# Designing a nanobody against a helix-turn-helix protein

The target was a helix-turn-helix domain-containing protein from Alphaproteobacteria.

Target sequence: MNIAEIFAANLRAVRVARGISQAKLANSAGLNTKYVGRLERGRQSPALTTVAAIADALSIEPAEFIAHDPSRVIKLASST

Starting nanobody, numbered sequentially along the chain: QVQLVESGGGLVQAGGSLRLSCAASGSDFIINIMGWYRQAPGKQRELVAVIFSGGSTVYADSVEGRSTISSDNAKNTVYLQLSSLKPEDTAVYYCNAKAESLSESKDVTEYWGQGTQVTVSS

Folding the sequences together gives this model.
Amino acid sequence: MNIAEIFAANLRAVRVARGISQAKLANSAGLNTKYVGRLERGRQSPALTTVAAIADALSIEPAEFIAHDPSRVIKLASST
Amino acid sequence: QVQLVESGGGLVQAGGSLRLSCAASGSDFIINIMGWYRQAPGKQRELVAVIFSGGSTVYADSVEGRSTISSDNAKNTVYLQLSSLKPEDTAVYYCNAKAESLSESKDVTEYWGQGTQVTVSS
């Protein structure tokens, strides 16, 4: 998988684990909802500032979204 | 909407094993994450294990090496095999599912089962 696909998989996993719609995530991160949809489909690479905004909205370190093993980010997102 | 039906709890001696099952049913949803949480008397509910639809699994440190979560995607059912059970594993075990709606908004809803008691005697 390329880096855009890795980011997409990690993002969707965290968002769903947190119970958040794409629209709510987009609003929280100051992003367009269609753009979040494209990111989650791996169809667009995010700018680093976009990664930071998403990470802040989800309270997860930006580096977790590009890890090859998604189990770590899923564990962080699945904690109460 | 999703309904979760748990089974497999009960009384077991320390060192024993149990297999918990959770079957999900309903329509108009895609289940992305299923798993188990537990709550012992006087404690907060804590994660035990989850399995993501892509097959990735996460275990709490307290059960790692002693538990296995697996799924039968054709039946929307997950299983938790617990082994080497200890009295501190005594708790009500709750099935949990997070599902996305089929709508364009991709709303996510969390569902809980009613819980199944696991009691480990010393």

All structures and binding effects described here were computed, and none was measured.

## 1. Thr57Pro

With Thr57Pro, predicted binding went up. The binder's Thr57, in CDR2, had only grazed target Ser71, and proline made no lasting contact. Elsewhere, binder Leu47 settled against target Ser78, while binder Glu100 left target Val16. Proline restricts the backbone, so it may have helped by shaping the loop. This mutant became the running best.

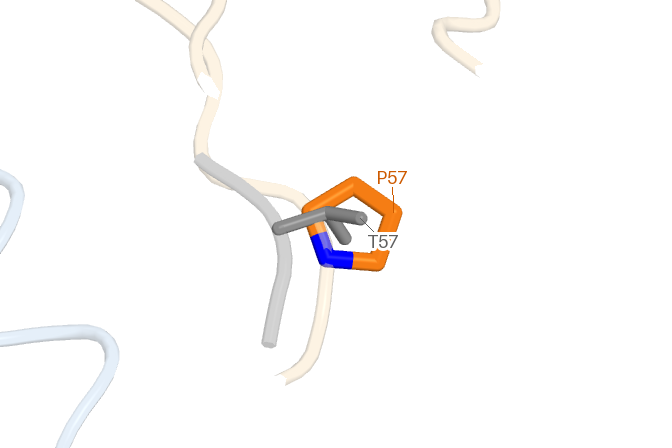
Thr57Pro, with the old side chain in gray and the new in orange; target residues, blue in these close-ups, are too distant to appear here. Throughout, dashed lines are the polar contacts of just the one model drawn; the discussion ignores those that don't recur across predictions.

## 2. Ile30Arg, Val58Ile and Lys106Pro

The binder with Ile30Arg, Val58Ile and Lys106Pro was predicted to be a far weaker hit than the running best. No reliable binding arrangement emerged. Ile30 in CDR1 had made no consistent contact, but Val58 in CDR2 had rested on target Ser71, Ile74 and Lys75. Lys106 in CDR3 had leaned on target Gln22 and hydrogen-bonded through its backbone to target Arg15. Isoleucine may have crowded the site, or proline distorted CDR3, but the effects could not be separated.

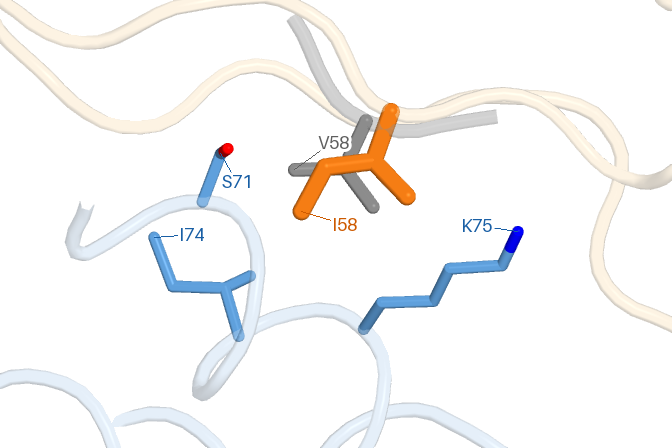
Val58Ile beside target Ser71, Ile74 and Lys75.

## 3. Asn32Asp and Lys98Trp

Once Asn32Asp and Lys98Trp were made, the binder was expected to bind worse. The model could not place it with confidence. Asn32 in CDR1 had touched target Val16, and Lys98 in CDR3 had lain across target Val16 and Ala17. A negative charge beside this nonpolar patch could be costly, as could a bulky ring replacing a flexible chain. Neither substitution was kept.

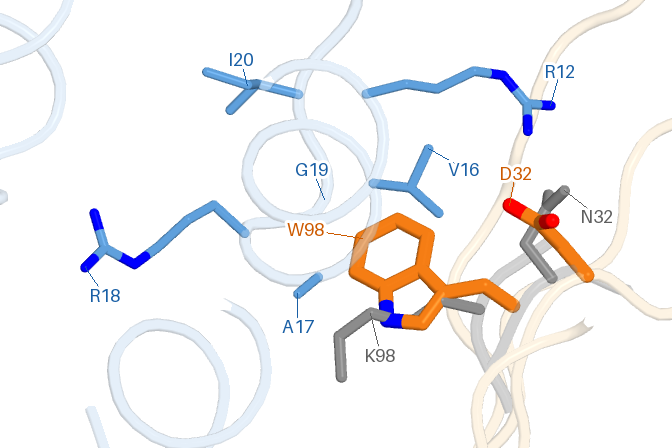
Lys98Trp and Asn32Asp laid onto the earlier design's pose, near target Arg12, Val16 and Ala17.

## 4. Glu100Phe

With the running best as the baseline, Glu100Phe sharply lowered predicted affinity. Binder Glu100, in CDR3, had formed salt bridges with target Arg12 and Arg15, neighbors on one helix face. Phenylalanine cannot balance their charge, which probably explains why no dependable complex emerged. Ending the potential repulsion from nearby target Glu40 was apparently little compensation.

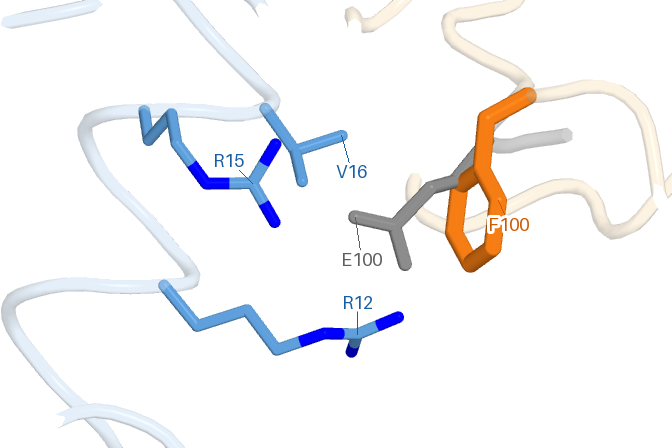
Glu100Phe laid onto the earlier design's pose, beside target Arg12, Arg15 and Val16.

## 5. Lys98Val and Glu100Trp

Predicted binding fell steeply with Lys98Val and Glu100Trp. The binder again had no trustworthy placement. Tryptophan removed the charge that had paired with target Arg12 and Arg15, while valine shortened the side chain that had covered target Val16 and Ala17. Given mutant 4, losing glutamate could have been enough, leaving the effect of Lys98Val unknown.

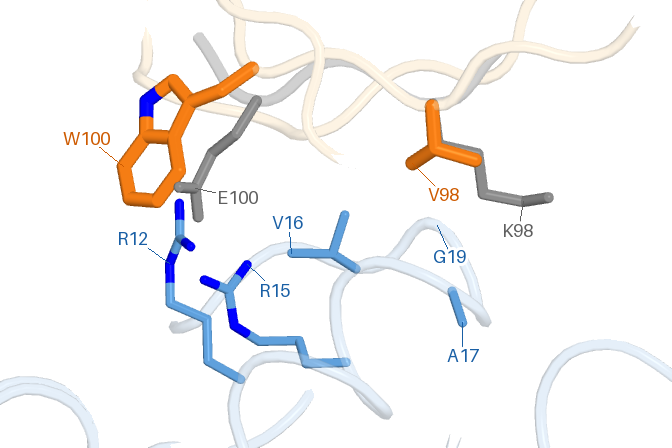
Glu100Trp and Lys98Val laid onto the earlier design's pose, near target Arg12, Arg15, Val16 and Ala17.

## 6. Tyr59Gly

The Tyr59Gly binder was a weaker predicted hit than the running best. The backbone of Tyr59 in CDR2 had hydrogen-bonded to target Lys75, whereas glycine only brushed that residue. Glycine has the same backbone bonding groups, so the cost may have come from greater flexibility or lost side-chain support. Binder Glu100 regained contact with target Val16, but the running best stayed unchanged.

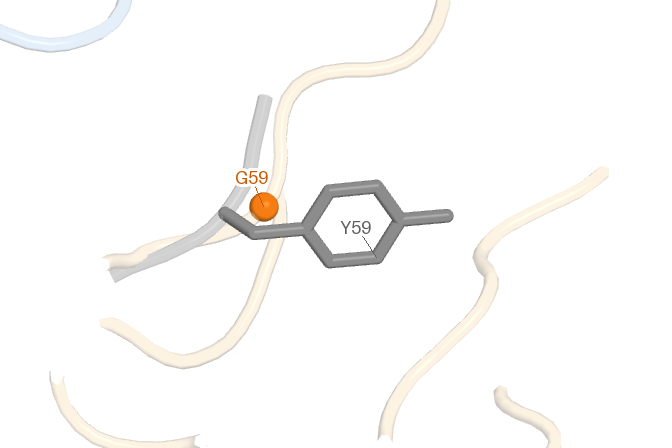
Tyr59Gly, with no target residue near enough to be drawn.

## 7. Asn32Ala and Val58Ala

With Asn32Ala and Val58Ala in place, the binder was expected to bind better. Ala32 still touched target Val16, and Ala58 kept target Ile74 and Lys75 while releasing Ser71. Binder Phe52 reached target Arg12, the Pro57 backbone hydrogen-bonded to target Ser71, and the backbones of binder Ser105 and target Gln22 bonded together. Binder Tyr59 lost its bond to target Lys75.

Smaller side chains may have let the loops settle more comfortably, although neither substitution could be credited alone. Both were carried forward.

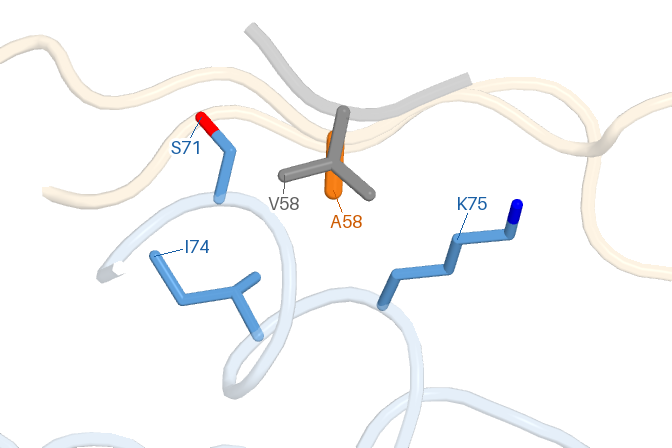
Val58Ala beside target Ser71, Ile74 and Lys75.

## 8. Asp107Arg

Against the new running best, Asp107Arg kept predicted affinity around baseline. Either side chain at this CDR3 position only skimmed target Ser21, which may explain why reversing the charge mattered so little. Binder Ser105 lost backbone hydrogen bonds with target Gln22 and Ala23 at no evident cost. The substitution was not adopted.

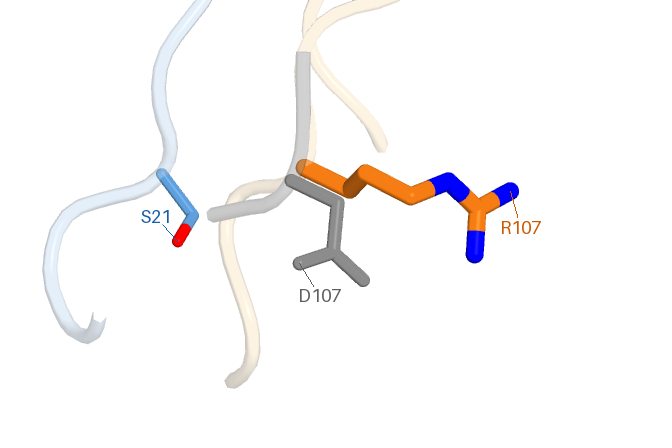
Asp107Arg near target Ser21.

## 9. Phe52Tyr, Ser53Gly and Asp107Phe

Predicted binding stayed put with Phe52Tyr, Ser53Gly and Asp107Phe. In CDR2, Tyr52 kept the ring's contacts with target Ala13 and Ile74 and met target Arg12 with a hydrogen bond in place of packing. Gly53 gave up serine's faint touch on that arginine, and Phe107 remained marginal to target Ser21.

Binder Tyr59 recovered its bond to target Lys75, while binder Val108 left target Ile20 and binder Ser105 lost its bond with target Ala23. The changes may have been individually mild or may have cancelled out. None was kept.

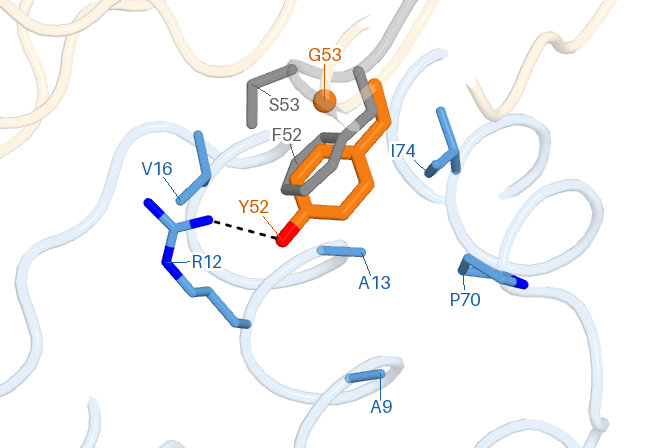
Phe52Tyr and Ser53Gly near target Arg12, Ala13, Val16 and Ile74.

## 10. Glu100Thr

The binder carrying Glu100Thr was predicted to be a much weaker hit than the running best. It had no convincing bound position. Threonine is small and polar, so bulk alone was unlikely to explain the earlier results here. Every replacement lacked glutamate's negative charge, pointing to the salt bridges with target Arg12 and Arg15 as an anchor.

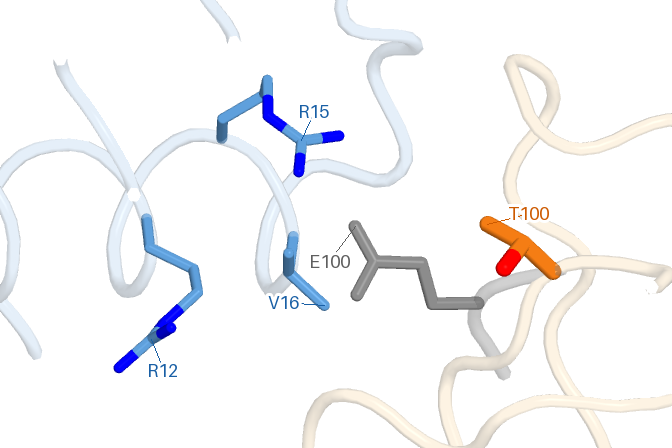
Glu100Thr beside target Arg12, Arg15 and Val16.

## 11. Phe52Asp and Val108Ile

When Phe52Asp and Val108Ile were made, the binder was expected to bind far worse. Phe52 had spanned target Arg12, Ala13 and Ile74, but aspartate held none of them, despite the arginine's opposite charge. In CDR3, Ile108 kept valine's contacts with target Val16 and Gly19 but lost Ile20. Binder Lys106 also lost its backbone bond to target Arg15, and binder Glu100 moved away from target Glu40. Removing the ring seemed the likelier cause, although it was not tested alone.

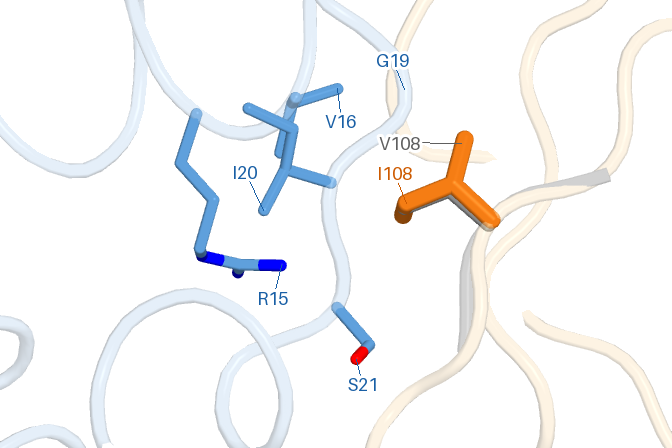
Val108Ile beside target Val16, Gly19 and Ile20.

## 12. Tyr59Asn and Val108Ala

Relative to the running best, Tyr59Asn and Val108Ala greatly lowered predicted affinity. Asn59 restored the backbone bond to target Lys75, while Ala108 retained target Gly19 and Ile20 but no longer reached Val16.

Other contacts shifted too. Binder Val50 gained target Ile74, Ala58 traded Ile74 for Ser71, and Glu100 touched Val16. Binder Phe52 left target Arg12, and Pro57 lost its bond to target Ser71. Poorer coverage by alanine or the missing tyrosine ring could have been responsible. Restoring the hydrogen bond did not rescue the pair.

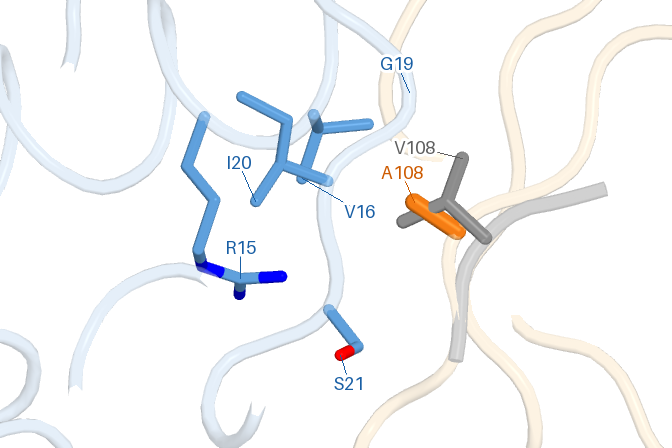
Val108Ala beside target Val16, Gly19 and Ile20.

## 13. Ile33Tyr

Predicted binding rose with Ile33Tyr. Isoleucine at this CDR1 position had rested on target Val16 and Ala17. Tyrosine kept Ala17 and hydrogen-bonded to target Ser78, linking two helices with a long, polar-tipped side chain.

Binder Phe52 picked up target Val16 as Ala32 and position 33 let go of it. New hydrogen bonds joined binder Ser53 to target Arg12 and binder Lys98 to the backbone of target Ala17. These gains apparently outweighed the loss of binder Ser105's backbone bonds with target Gln22 and Ala23. This mutant became the running best.

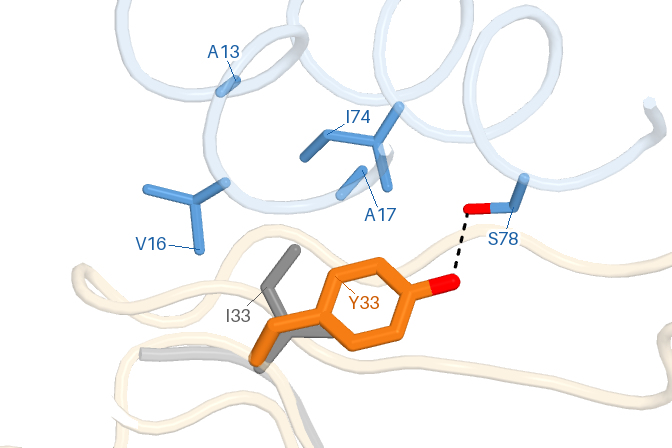
Ile33Tyr among target Val16, Ala17, Ile74 and Ser78.

## 14. Glu104Asp

The Glu104Asp binder was a weaker predicted hit than the running best. Glu104 in CDR3 had lightly touched target Gln22 and Lys34, and the shorter aspartate grazed only Gln22. Binder Ser105 regained its backbone bond with Gln22. These peripheral changes did not clearly explain the decline.

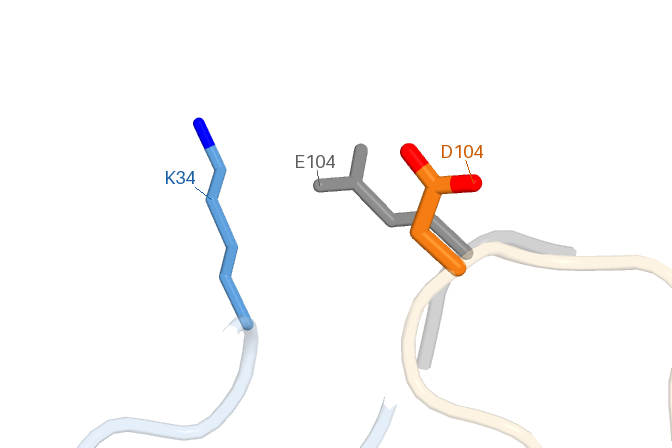
Glu104Asp near target Lys34.

## 15. Tyr33His

With Tyr33His made, the binder was expected to bind worse. Histidine preserved both the packing on target Ala17 and the hydrogen bond to target Ser78. However, binder Ser53 lost its bond to target Arg12, and binder Glu100 drew away from target Glu40. Tyrosine's larger ring may have filled the space better or held the neighboring loops in a better position, and it stayed.

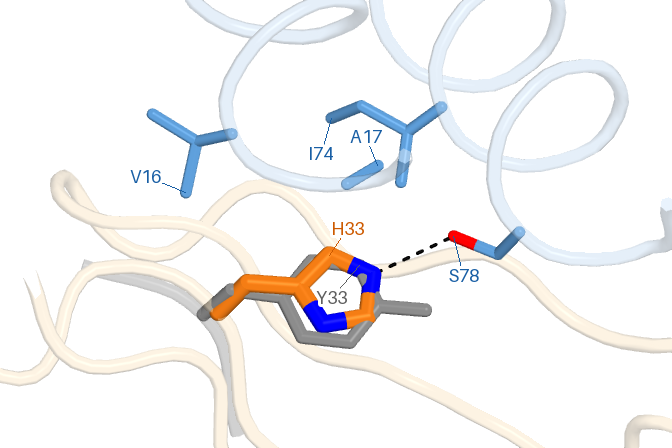
Tyr33His among target Val16, Ala17, Ile74 and Ser78.

## 16. Ser56Gln and Ser105Arg

Measured against no change to the running best, the model gave Ser56Gln and Ser105Arg a lower predicted affinity. Gln56 in CDR2 lay against target Pro70, as serine had. In CDR3, Arg105 formed a backbone bond with target Gln22 where serine had made only glancing contacts. Meanwhile, binder Phe52 and Ser53 both lost their hold on target Arg12. That may have been the cost, but it could not be assigned to either substitution.

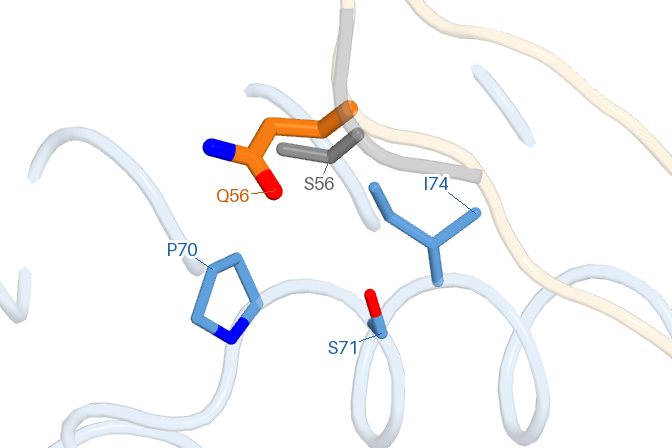
Ser56Gln near target Pro70, Ser71 and Ile74.

## 17. Ala32Asn, Ser56Pro and Ser105Thr

Predicted binding went up with Ala32Asn, Ser56Pro and Ser105Thr. Their own contacts hardly changed. The restored Asn32 grazed target Arg12 and Val16, Pro56 rested on target Pro70, and Thr105 skimmed target Ser21, Gln22 and Ala23.

Around them, binder Tyr33 and Val50 gained target Ile74 as Ala58 released it. Binder Tyr59 bonded to target Lys75 again, and binder Lys98 left target Gly19. Adjacent prolines may have stiffened CDR2 in a useful shape, though no substitution was isolated. All three entered the running best.

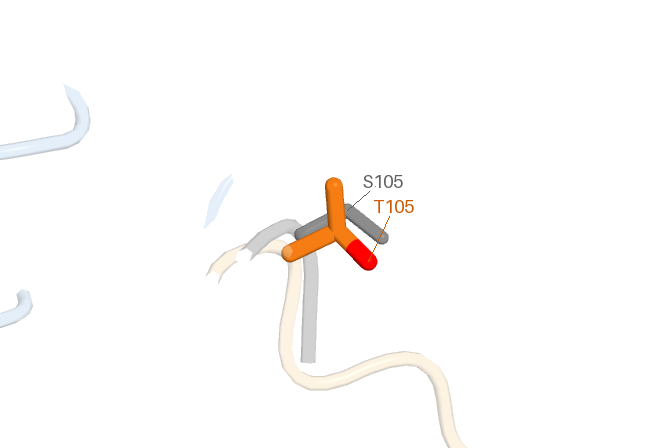
Ser105Thr, with no target residue near enough to be drawn.

## 18. Glu104Asp

On this background, the Glu104Asp binder was predicted to be a comparable hit to the running best. Both glutamate and aspartate only brushed target Gln22. Unlike in mutant 14, there was no touch on target Lys34 to lose, which might explain the difference, although that contact had been faint. Glu104 was retained.

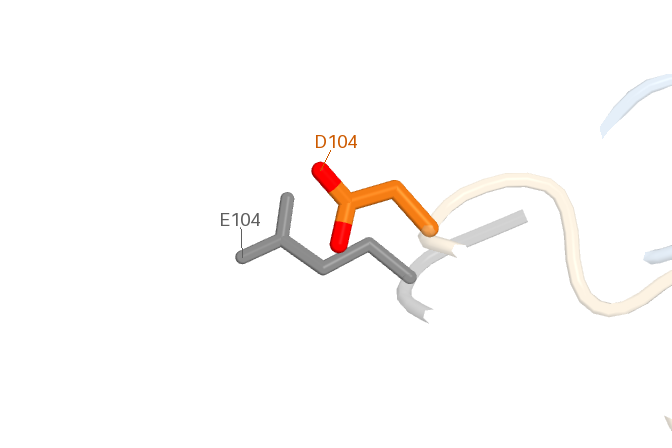
Glu104Asp, with no target residue in range to be drawn.

## The overall best design

Mutant 17 was the overall best, with a confidently modelled interface and far better predicted binding than the starting nanobody. It carried Ile33Tyr, Ser56Pro, Thr57Pro, Val58Ala and Ser105Thr, with position 32 back to asparagine.

Final sequence: QVQLVESGGGLVQAGGSLRLSCAASGSDFIINYMGWYRQAPGKQRELVAVIFSGGPPAYADSVEGRSTISSDNAKNTVYLQLSSLKPEDTAVYYCNAKAESLSETKDVTEYWGQGTQVTVSS

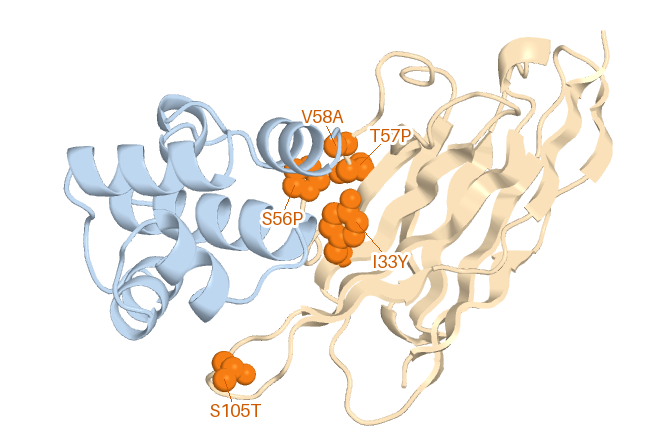
The final complex, with the target in pale blue, the binder in pale orange and side chains that differ from the start as orange spheres.

## What this target wants from a binder

The predictions favored, most clearly, glutamate at binder position 100 to pair with target Arg12 and Arg15. They also favored aromatic side chains bridging the target helices: tyrosine at 33, reaching Ala17, Ile74 and Ser78, and phenylalanine at 52, covering Arg12, Ala13, Val16 and Ile74. Tyrosine at 52 appeared tolerable in combination.

Along the target helix from Pro70 to Ser78, the favored binder offered Pro56, Pro57, a small Ala58 and Tyr59, supported by Leu47, Val50 and a salt bridge from Asp61 to target Lys75. Of the CDR2 substitutions kept, only Thr57Pro was tested alone. Binder Lys98 and Val108 covered target Val16 and its surroundings, while binder Lys106 held target Arg15 and Gln22. Position 107 seemed permissive.

The predictions argued against uncharged replacements at 100, glycine at 59 and histidine in place of Tyr33. Aspartate at 52 and replacements at 98, 106 or 108 also warrant caution, though they were only tried alongside other substitutions.